The target is the DUF4268 domain-containing protein from Peptoniphilus gorbachii.

Target sequence: MRSVKVSMTLNKSSKEENKYAFDYLYRNKESIENNLGYKLFCNRLDDKKVSTIDVAIENINSRDKSNWEKIAKFHAEMSDAFYKEFVPRLREFQDK

Starting nanobody, numbered sequentially along the chain: EVQLVESGGGLVQAGGSLRLSCVASGITFGLFTMAWYRQPPGNERDWVATINFFGGLYADSVKGRFTVSRDNAKNTLYLQMNSLEPEDTATYYCWDRRRDIWGQGTLVTVSS

In silico complex, binder last:
Amino acid sequence: MRSVKVSMTLNKSSKEENKYAFDYLYRNKESIENNLGYKLFCNRLDDKKVSTIDVAIENINSRDKSNWEKIAKFHAEMSDAFYKEFVPRLREFQDK
Amino acid sequence: EVQLVESGGGLVQAGGSLRLSCVASGITFGLFTMAWYRQPPGNERDWVATINFFGGLYADSVKGRFTVSRDNAKNTLYLQMNSLEPEDTATYYCWDRRRDIWGQGTLVTVSS
């Protein structure tokens, strides 16, 4: 395996709610990508209750110790980014 | 307490080159996401380029002409701008995503 991935899962109790939230975030896909410098892989998963939004770093081997600092910083940045890019947009969605 | 200061703007003829710098004080960039935005006269602020630990991402209008880079030892973000066009005329801003802070901007004017 030559990639590292982080996923945000939209997993509220209602399938309909998850798809509406996904579609709201999807409208902002390019803006989020521009702010982060990473591409988003947005999976609506119409046949499932959940939807996911993934970020991956390709061509990086997580078993290679020389990559561990890079991978740790990627996870830290993604944790911060989910809080700053996704949470505010989800709050806007919930309010109206 | 934390400041970003852009420099390197000026007047340049079309086809020319310029390198912008953004120096940070009170922080260490730490290889986290930084970006360049620009605001053309009378227009909204537009995204230009973003750098993170793994590389850069560029707006289509600048791809192949601009390069974002950084020197963490100097706390400095760079934007190398080549093959400049009059449409590149704008005030250029650097942005620290994590801290949500902006510099004051540096004006670039490209004459035909």

All structures and outcomes here are computed predictions, and none has been tested in the lab.

## Phe53 to Val

Replacing the binder's Phe53 with Val, in CDR2, gives stronger predicted binding. Both side chains rest against the target's Lys70, so the contacts don't explain the gain, although they suggest that no ring is needed here. Val53 is carried forward.

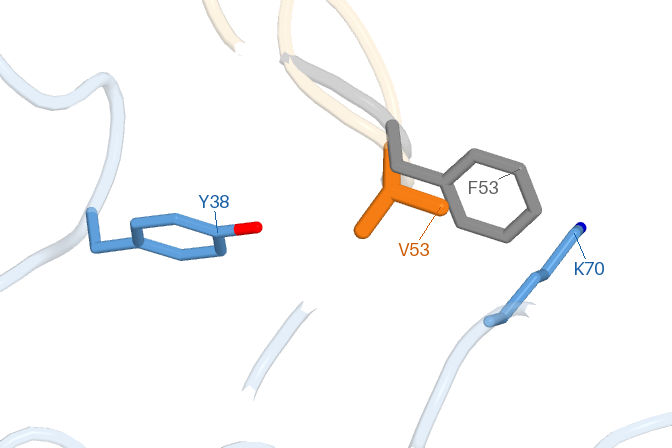
Phe53 to Val beside target Tyr38 and Lys70, with the old side chain in gray, the new one in orange and target residues in blue. Throughout, dashed lines are the polar contacts of just the one model drawn; a bond that most other predictions lack is treated as absent in the text.

## Val53 to Tyr

With Tyr at the same position, the variant scores below the best design so far. Tyr still reaches target Lys70, but the neighboring binder residue Phe54 loses touch with target Ile60. Both aromatics do worse than Val here, perhaps because a compact side chain gives Phe54 more room to settle. Val stays.

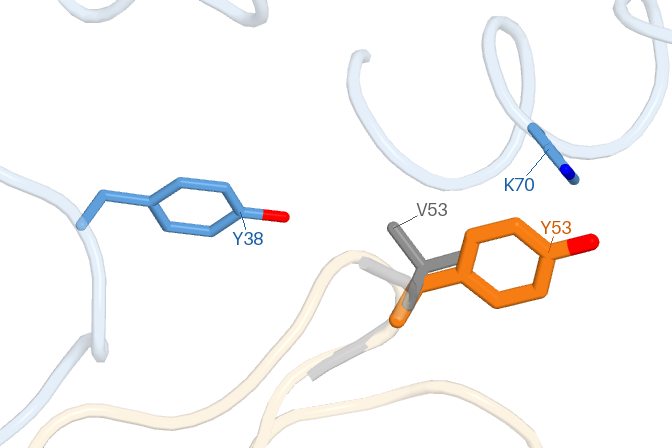
Val53 to Tyr, with target Tyr38 and Lys70.

## Leu57 to Lys

Changing binder Leu57 to Lys in CDR2 is predicted to be helpful. Leu only lies against target Gly37, while Lys keeps that contact and adds a hydrogen bond to target Asn34. A long aliphatic stem with a polar tip can do both jobs, which probably accounts for the gain. Lys57 is kept.

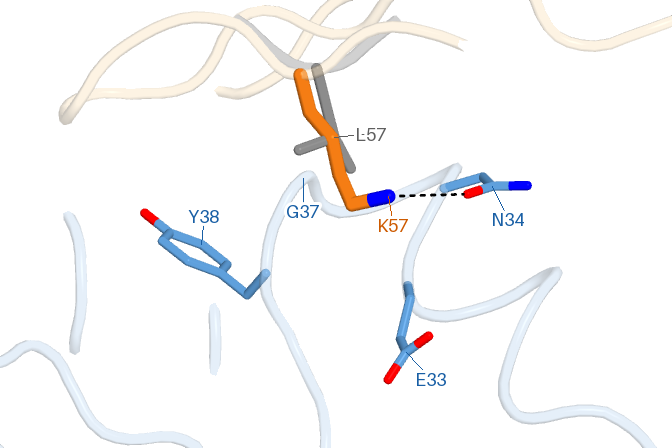
Leu57 to Lys, near target Glu33, Asn34, Gly37 and Tyr38.

## Arg98 to Tyr

In CDR3, Arg98 to Tyr is predicted to be harmless, with no real gain either. The hydrogen bond to target Lys84 comes from the binder's backbone, so it survives the replacement. Tyr also leans on target Asp80, apparently to little effect, and Arg98 remains.

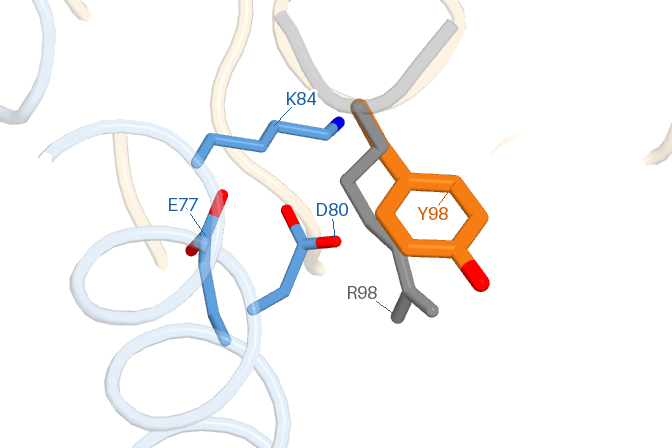
Arg98 to Tyr, with target Glu77, Asp80 and Lys84.

## Asn52 to Ser

The predicted effect of Asn52 to Ser, in CDR2, is negative. Asn hydrogen bonds to the target backbone at Leu36 and Gly37 and sits against Tyr38, where a helix gives way to a loop. Ser keeps only the Tyr38 contact and is probably too short to reach that backbone. New contacts elsewhere, including binder Leu31 with target Glu69, do not compensate, so Asn52 stays.

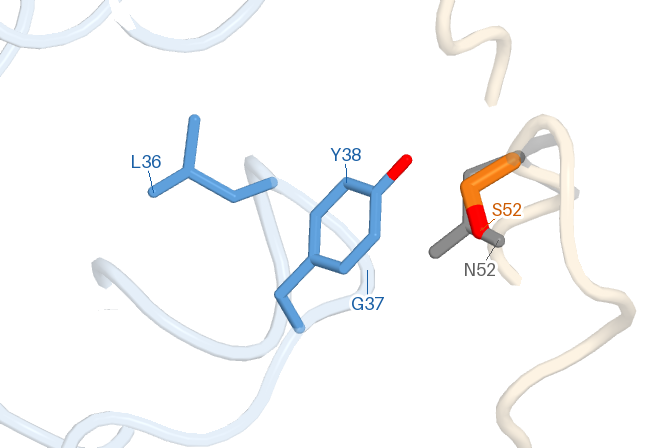
Asn52 to Ser, beside target Leu36, Gly37 and Tyr38.

## Trp95 to Tyr

When Trp95 in CDR3 becomes Tyr, predicted binding is much weaker. Trp presses against target Asn35, which the smaller ring only grazes. Hydrogen bonds from binder Tyr37 to target Asn35 and from binder Asn52 to the target's Leu36 backbone also disappear. The broad indole seems to hold this stretch of the interface in register, and it is retained.

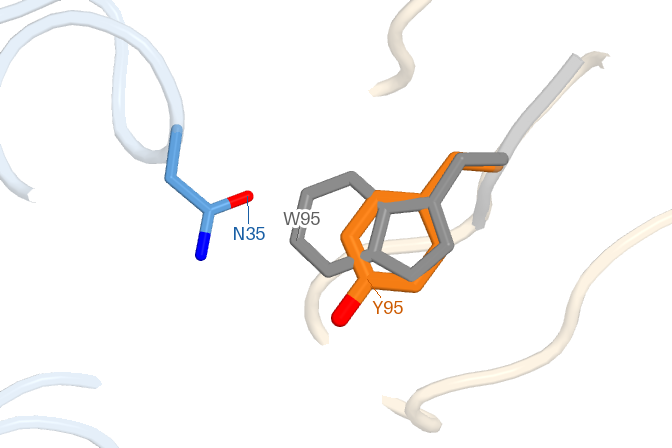
Trp95 to Tyr, next to target Asn35.

## Thr33 to Lys

Replacing Thr33 in CDR1 with Lys is predicted to be very harmful. Thr nestles against target Leu36 and hydrogen bonds to target Glu77 through both its backbone and its side chain. Lys might look like a good partner for a glutamate, but the model cannot place this variant with confidence. The site may simply be too tight for it, and Thr33 stays.

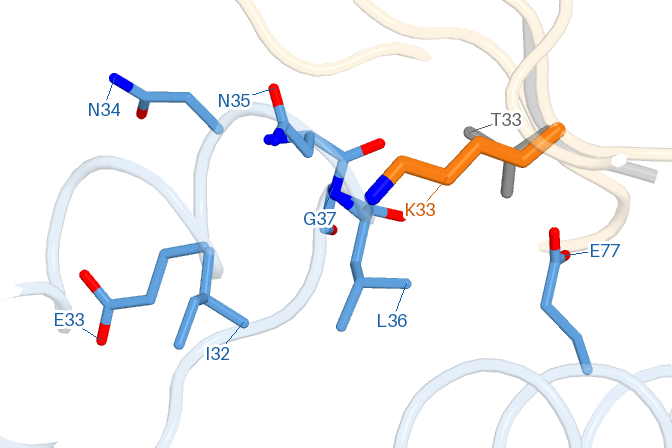
Thr33 to Lys, laid onto the earlier design's pose, with target Ile32 through Gly37 and Glu77.

## Phe54 to Tyr

The variant with Phe54 to Tyr, in CDR2, is predicted to bind more weakly. Phe occupies a largely hydrophobic pocket formed by target Tyr38, Ile57, Ile60, Lys70 and Phe74. Tyr keeps only Ile57 from that set and hydrogen bonds to the backbone of target Glu58. Accommodating the hydroxyl probably shifts the ring out of its seat, so Phe54 is kept.

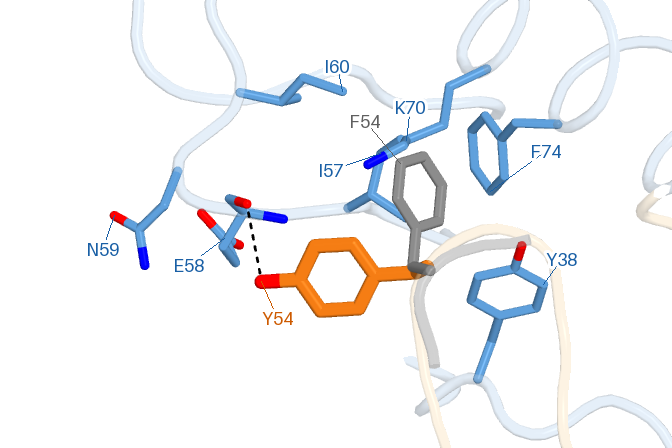
Phe54 to Tyr, among target Tyr38, Ile57 through Ile60, Lys70 and Phe74.

## Phe32 to Trp

Phe32 to Trp in CDR1 has a positive predicted effect. Both rings lie on the target helix at Lys73, Ala76 and Glu77. Since the partners are unchanged, the gain may come from the larger ring covering the same patch more fully. Trp32 joins the best design so far.

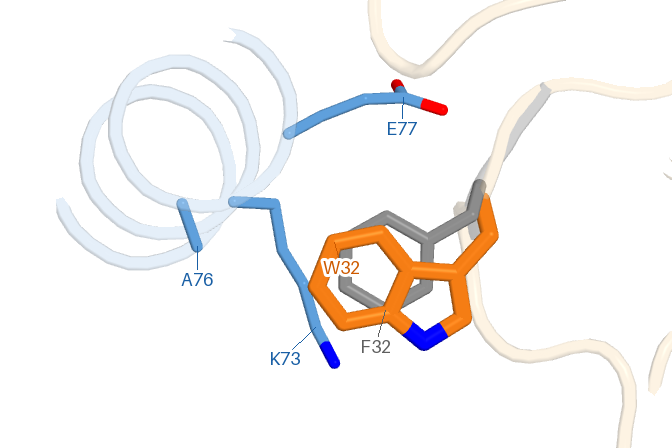
Phe32 to Trp, against target Lys73, Ala76 and Glu77.

## Thr33 to Arg

With Arg replacing Thr33, the variant scores far below the best design so far. No reliable binding arrangement emerges to take over from Thr's contacts with target Leu36 and Glu77. As with Lys, the chance of a salt bridge does not appear to offset the extra length, and Thr remains.

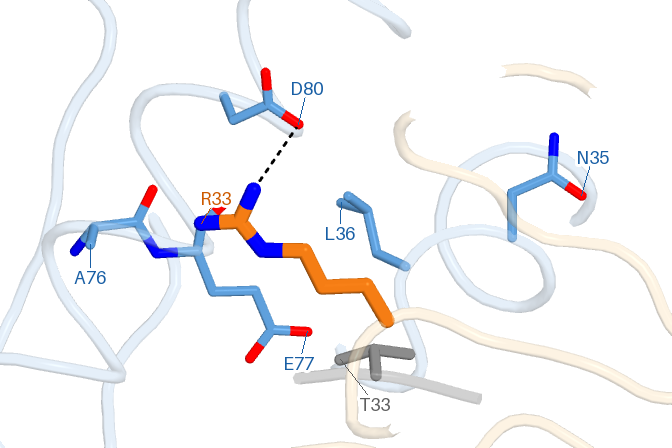
Thr33 to Arg, with target Asn35, Leu36, Ala76, Glu77 and Asp80.

## Thr33 to Asn

Changing Thr33 to Asn makes predicted binding much weaker. Asn hydrogen bonds to target Glu77 and the target's Leu36 backbone, but the packing on Leu36 and the bond from the binder's backbone to Glu77 are gone. Binder Arg97 also loses its salt bridge to Glu77, and target Lys73 now touches binder Val53 instead of Leu31. Being small and polar is apparently not enough, so Thr's branched shape may matter too. Thr stays.

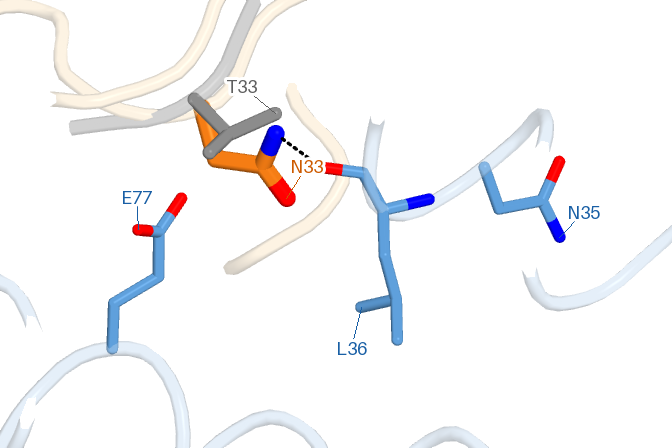
Thr33 to Asn, beside target Asn35, Leu36 and Glu77.

## Leu31 to Asn and Trp32 to Leu

Together, the CDR1 replacements Leu31 to Asn and Trp32 to Leu are predicted to be harmful. Asn31 touches target Lys73 as Leu did, whereas Leu32 makes no lasting contact where Trp covered target Lys73, Ala76 and Glu77. Losing the ring is a plausible cause, but this variant cannot separate the two effects. Neither replacement is kept.

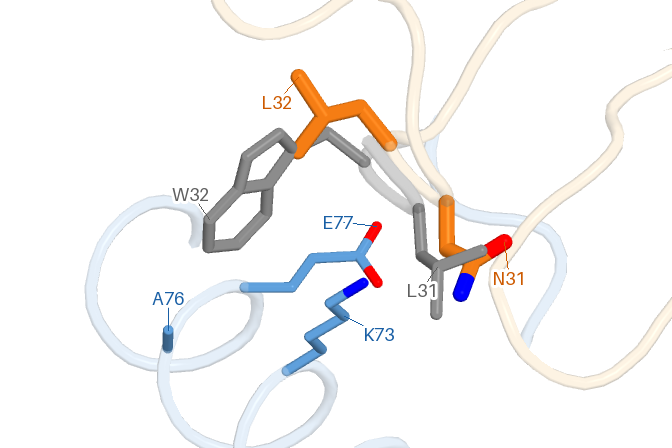
Leu31 to Asn and Trp32 to Leu, with target Lys73, Ala76 and Glu77.

## Asn52 to Ser and Trp95 to Tyr

A variant combining Asn52 to Ser with Trp95 to Tyr is predicted to bind far more weakly, and its position on the target is uncertain. The original residues hold adjoining parts of the target, Trp at Asn35 and Asn at Leu36 through Tyr38. Each replacement was unfavorable alone, and together they probably loosen that whole segment. Both are dropped.

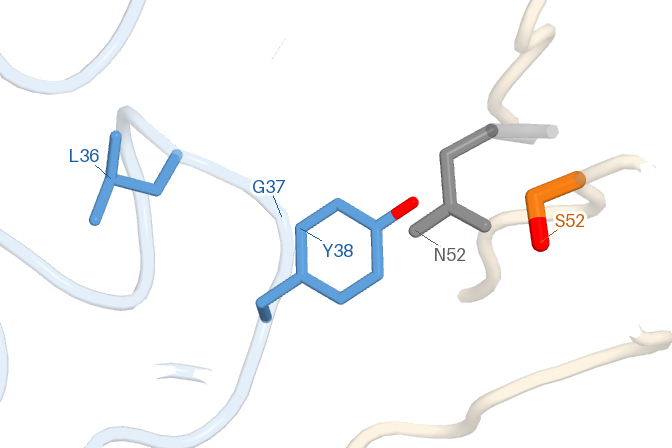
The Asn52 to Ser replacement in this variant, with target Leu36, Gly37 and Tyr38.

## Arg97 to Gln

For Arg97 to Gln in CDR3, the predicted effect is strongly negative. Arg lies against target Leu36 and forms salt bridges with target Glu77 and Asp80. With the shorter, neutral Gln, the model finds no convincing complex. This acidic patch likely needs Arg's charge, its reach or both, and Arg97 stays.

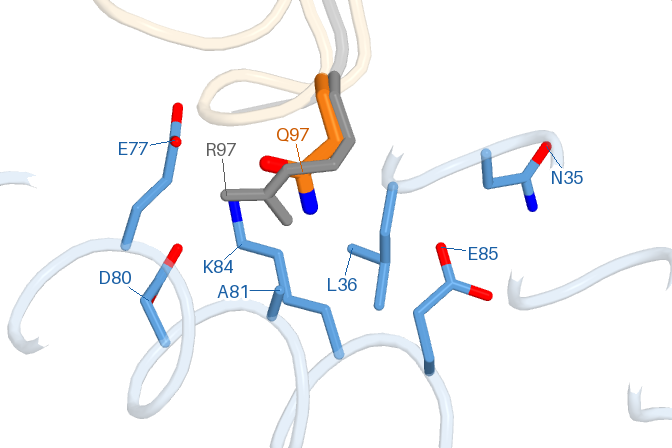
Arg97 to Gln, with target Asn35, Leu36, Glu77, Asp80, Ala81, Lys84 and Glu85.

## Asn52 to Trp

Asn52 to Trp scores far below the best design so far and yields no dependable docking. A bulky indole is unlikely to reproduce Asn's hydrogen bonds to the target backbone at Leu36 and Gly37. Taken with the Ser result, this suggests that the site wants a polar group at just the right distance. Asn52 is retained.

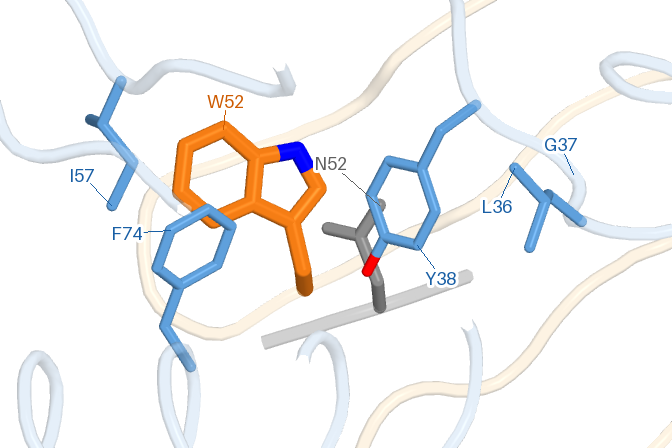
Asn52 to Trp, near target Leu36, Gly37, Tyr38, Ile57 and Phe74.

## Thr33 to Lys with Trp32 present

Thr33 to Lys, now made on the design carrying Trp32, is again predicted to be very harmful. Thr's contacts with target Leu36 and Glu77 give way to a complex the model cannot settle on. The larger neighboring ring offers no rescue, and Thr33 stays.

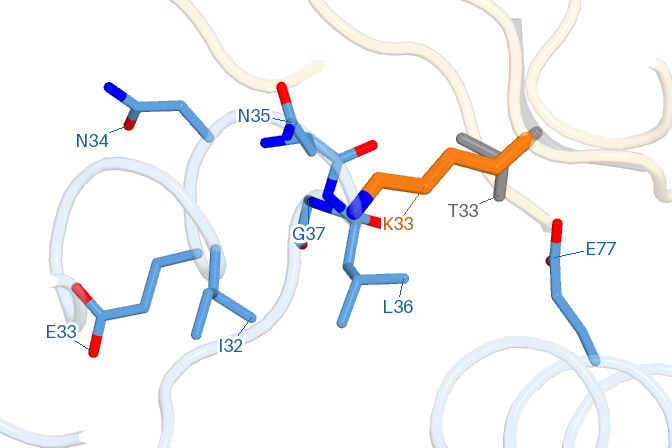
Thr33 to Lys, laid onto the earlier design's pose, with target Ile32 through Gly37 and Glu77.

## Leu31 to Asp and Gly55 to Ser

With Leu31 to Asp in CDR1 and Gly55 to Ser in CDR2, the binder is predicted to bind more tightly. Asp forms a salt bridge with target Lys73, which Leu merely touched. Ser brushes target Gly37 where Gly had no consistent contact, and binder Phe54 now reaches target Ile71 as well. Either the charge pairing or the better seating of Phe54 could contribute, and neither replacement is tested alone. Both are carried forward.

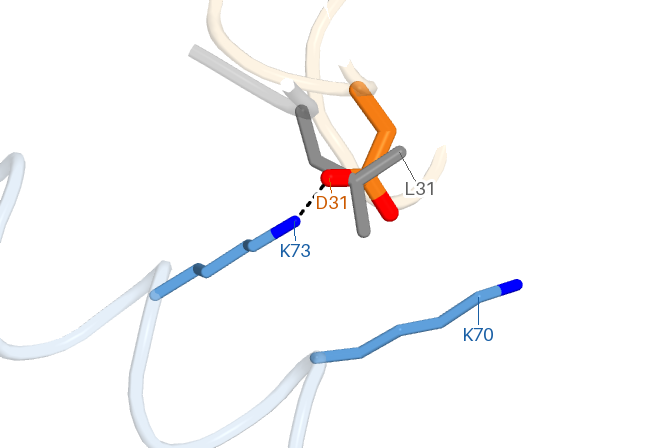
The Leu31 to Asp replacement in this variant, with target Lys70 and Lys73.

## Thr33 to Phe

Predicted binding is much weaker when Thr33 becomes Phe, and the variant has no trustworthy placement. Phe lacks the hydroxyl that Thr offers target Glu77 and needs far more space. Charged, amide and aromatic replacements all fare badly here, which points to a close fit for Thr in both shape and hydrogen bonding. Thr is kept.

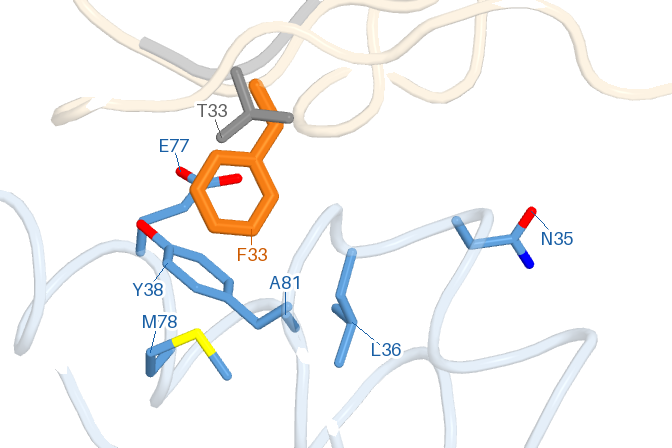
Thr33 to Phe, with target Asn35, Leu36, Tyr38, Glu77, Met78 and Ala81.

## Phe54 to Leu

The Phe54 to Leu variant scores below the best design so far. Leu still touches target Tyr38, Ile57 and Lys70, but lets go of Ile60, Ile71 and Phe74. Binder Arg97 gains packing against target Glu77 without making up the difference. Leu seems too small for the pocket and Tyr too polar or too long, so Phe54 stays.

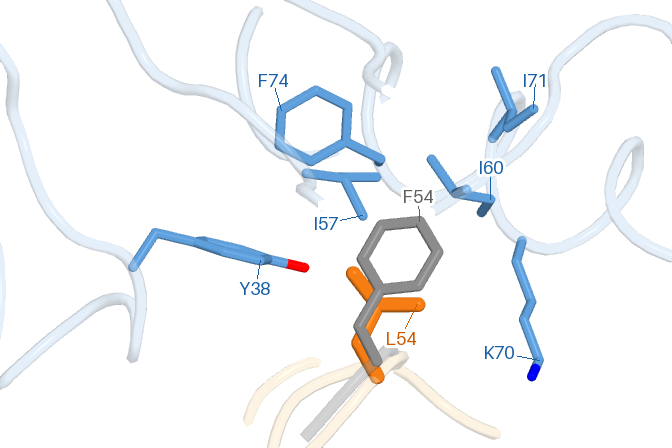
Phe54 to Leu, among target Tyr38, Ile57, Ile60, Lys70, Ile71 and Phe74.

## What the predictions favor

The best design overall carries Leu31 to Asp, Phe32 to Trp, Phe53 to Val, Gly55 to Ser and Leu57 to Lys. It scores far above the starting nanobody, and its interface is modelled with confidence.

Final sequence: EVQLVESGGGLVQAGGSLRLSCVASGITFGDWTMAWYRQPPGNERDWVATINVFSGKYADSVKGRFTVSRDNAKNTLYLQMNSLEPEDTATYYCWDRRRDIWGQGTLVTVSS

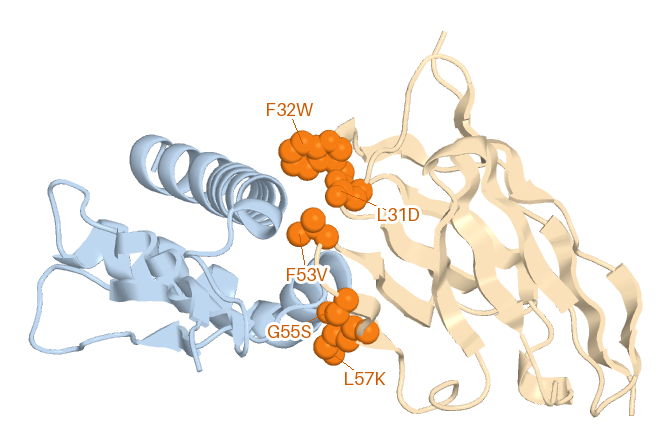
The whole final complex, with the target in pale blue, the binder in pale orange and side chains that differ from the start as orange spheres.

Along the target's Asn34 to Tyr38 segment, the predictions favor Trp at binder position 95 against Asn35, Asn at 52 to hydrogen bond with the backbone, and Lys at 57 to reach Asn34. The binder's framework residues Tyr37, Trp47 and Thr50 also hydrogen bond to this segment, though they were never varied. The adjacent hydrophobic pocket prefers Phe at binder position 54, with a compact Val beside it at 53.

On the helix bearing target Lys73, Glu77 and Asp80, the predictions favor Thr at binder position 33 to hydrogen bond with Glu77, Arg at 97 for the acidic patch, and a broad aromatic at 32. Asp31 complements target Lys73, although its benefit is only seen together with Ser55. Binder position 98 bonds through its backbone and accepts either Arg or Tyr.

The replacements to avoid are Lys, Arg, Asn or Phe at binder position 33, a smaller ring at 95 and neutral Gln at 97. The predictions also disfavor Ser or Trp at 52, aromatics at 53, and Tyr or Leu at 54.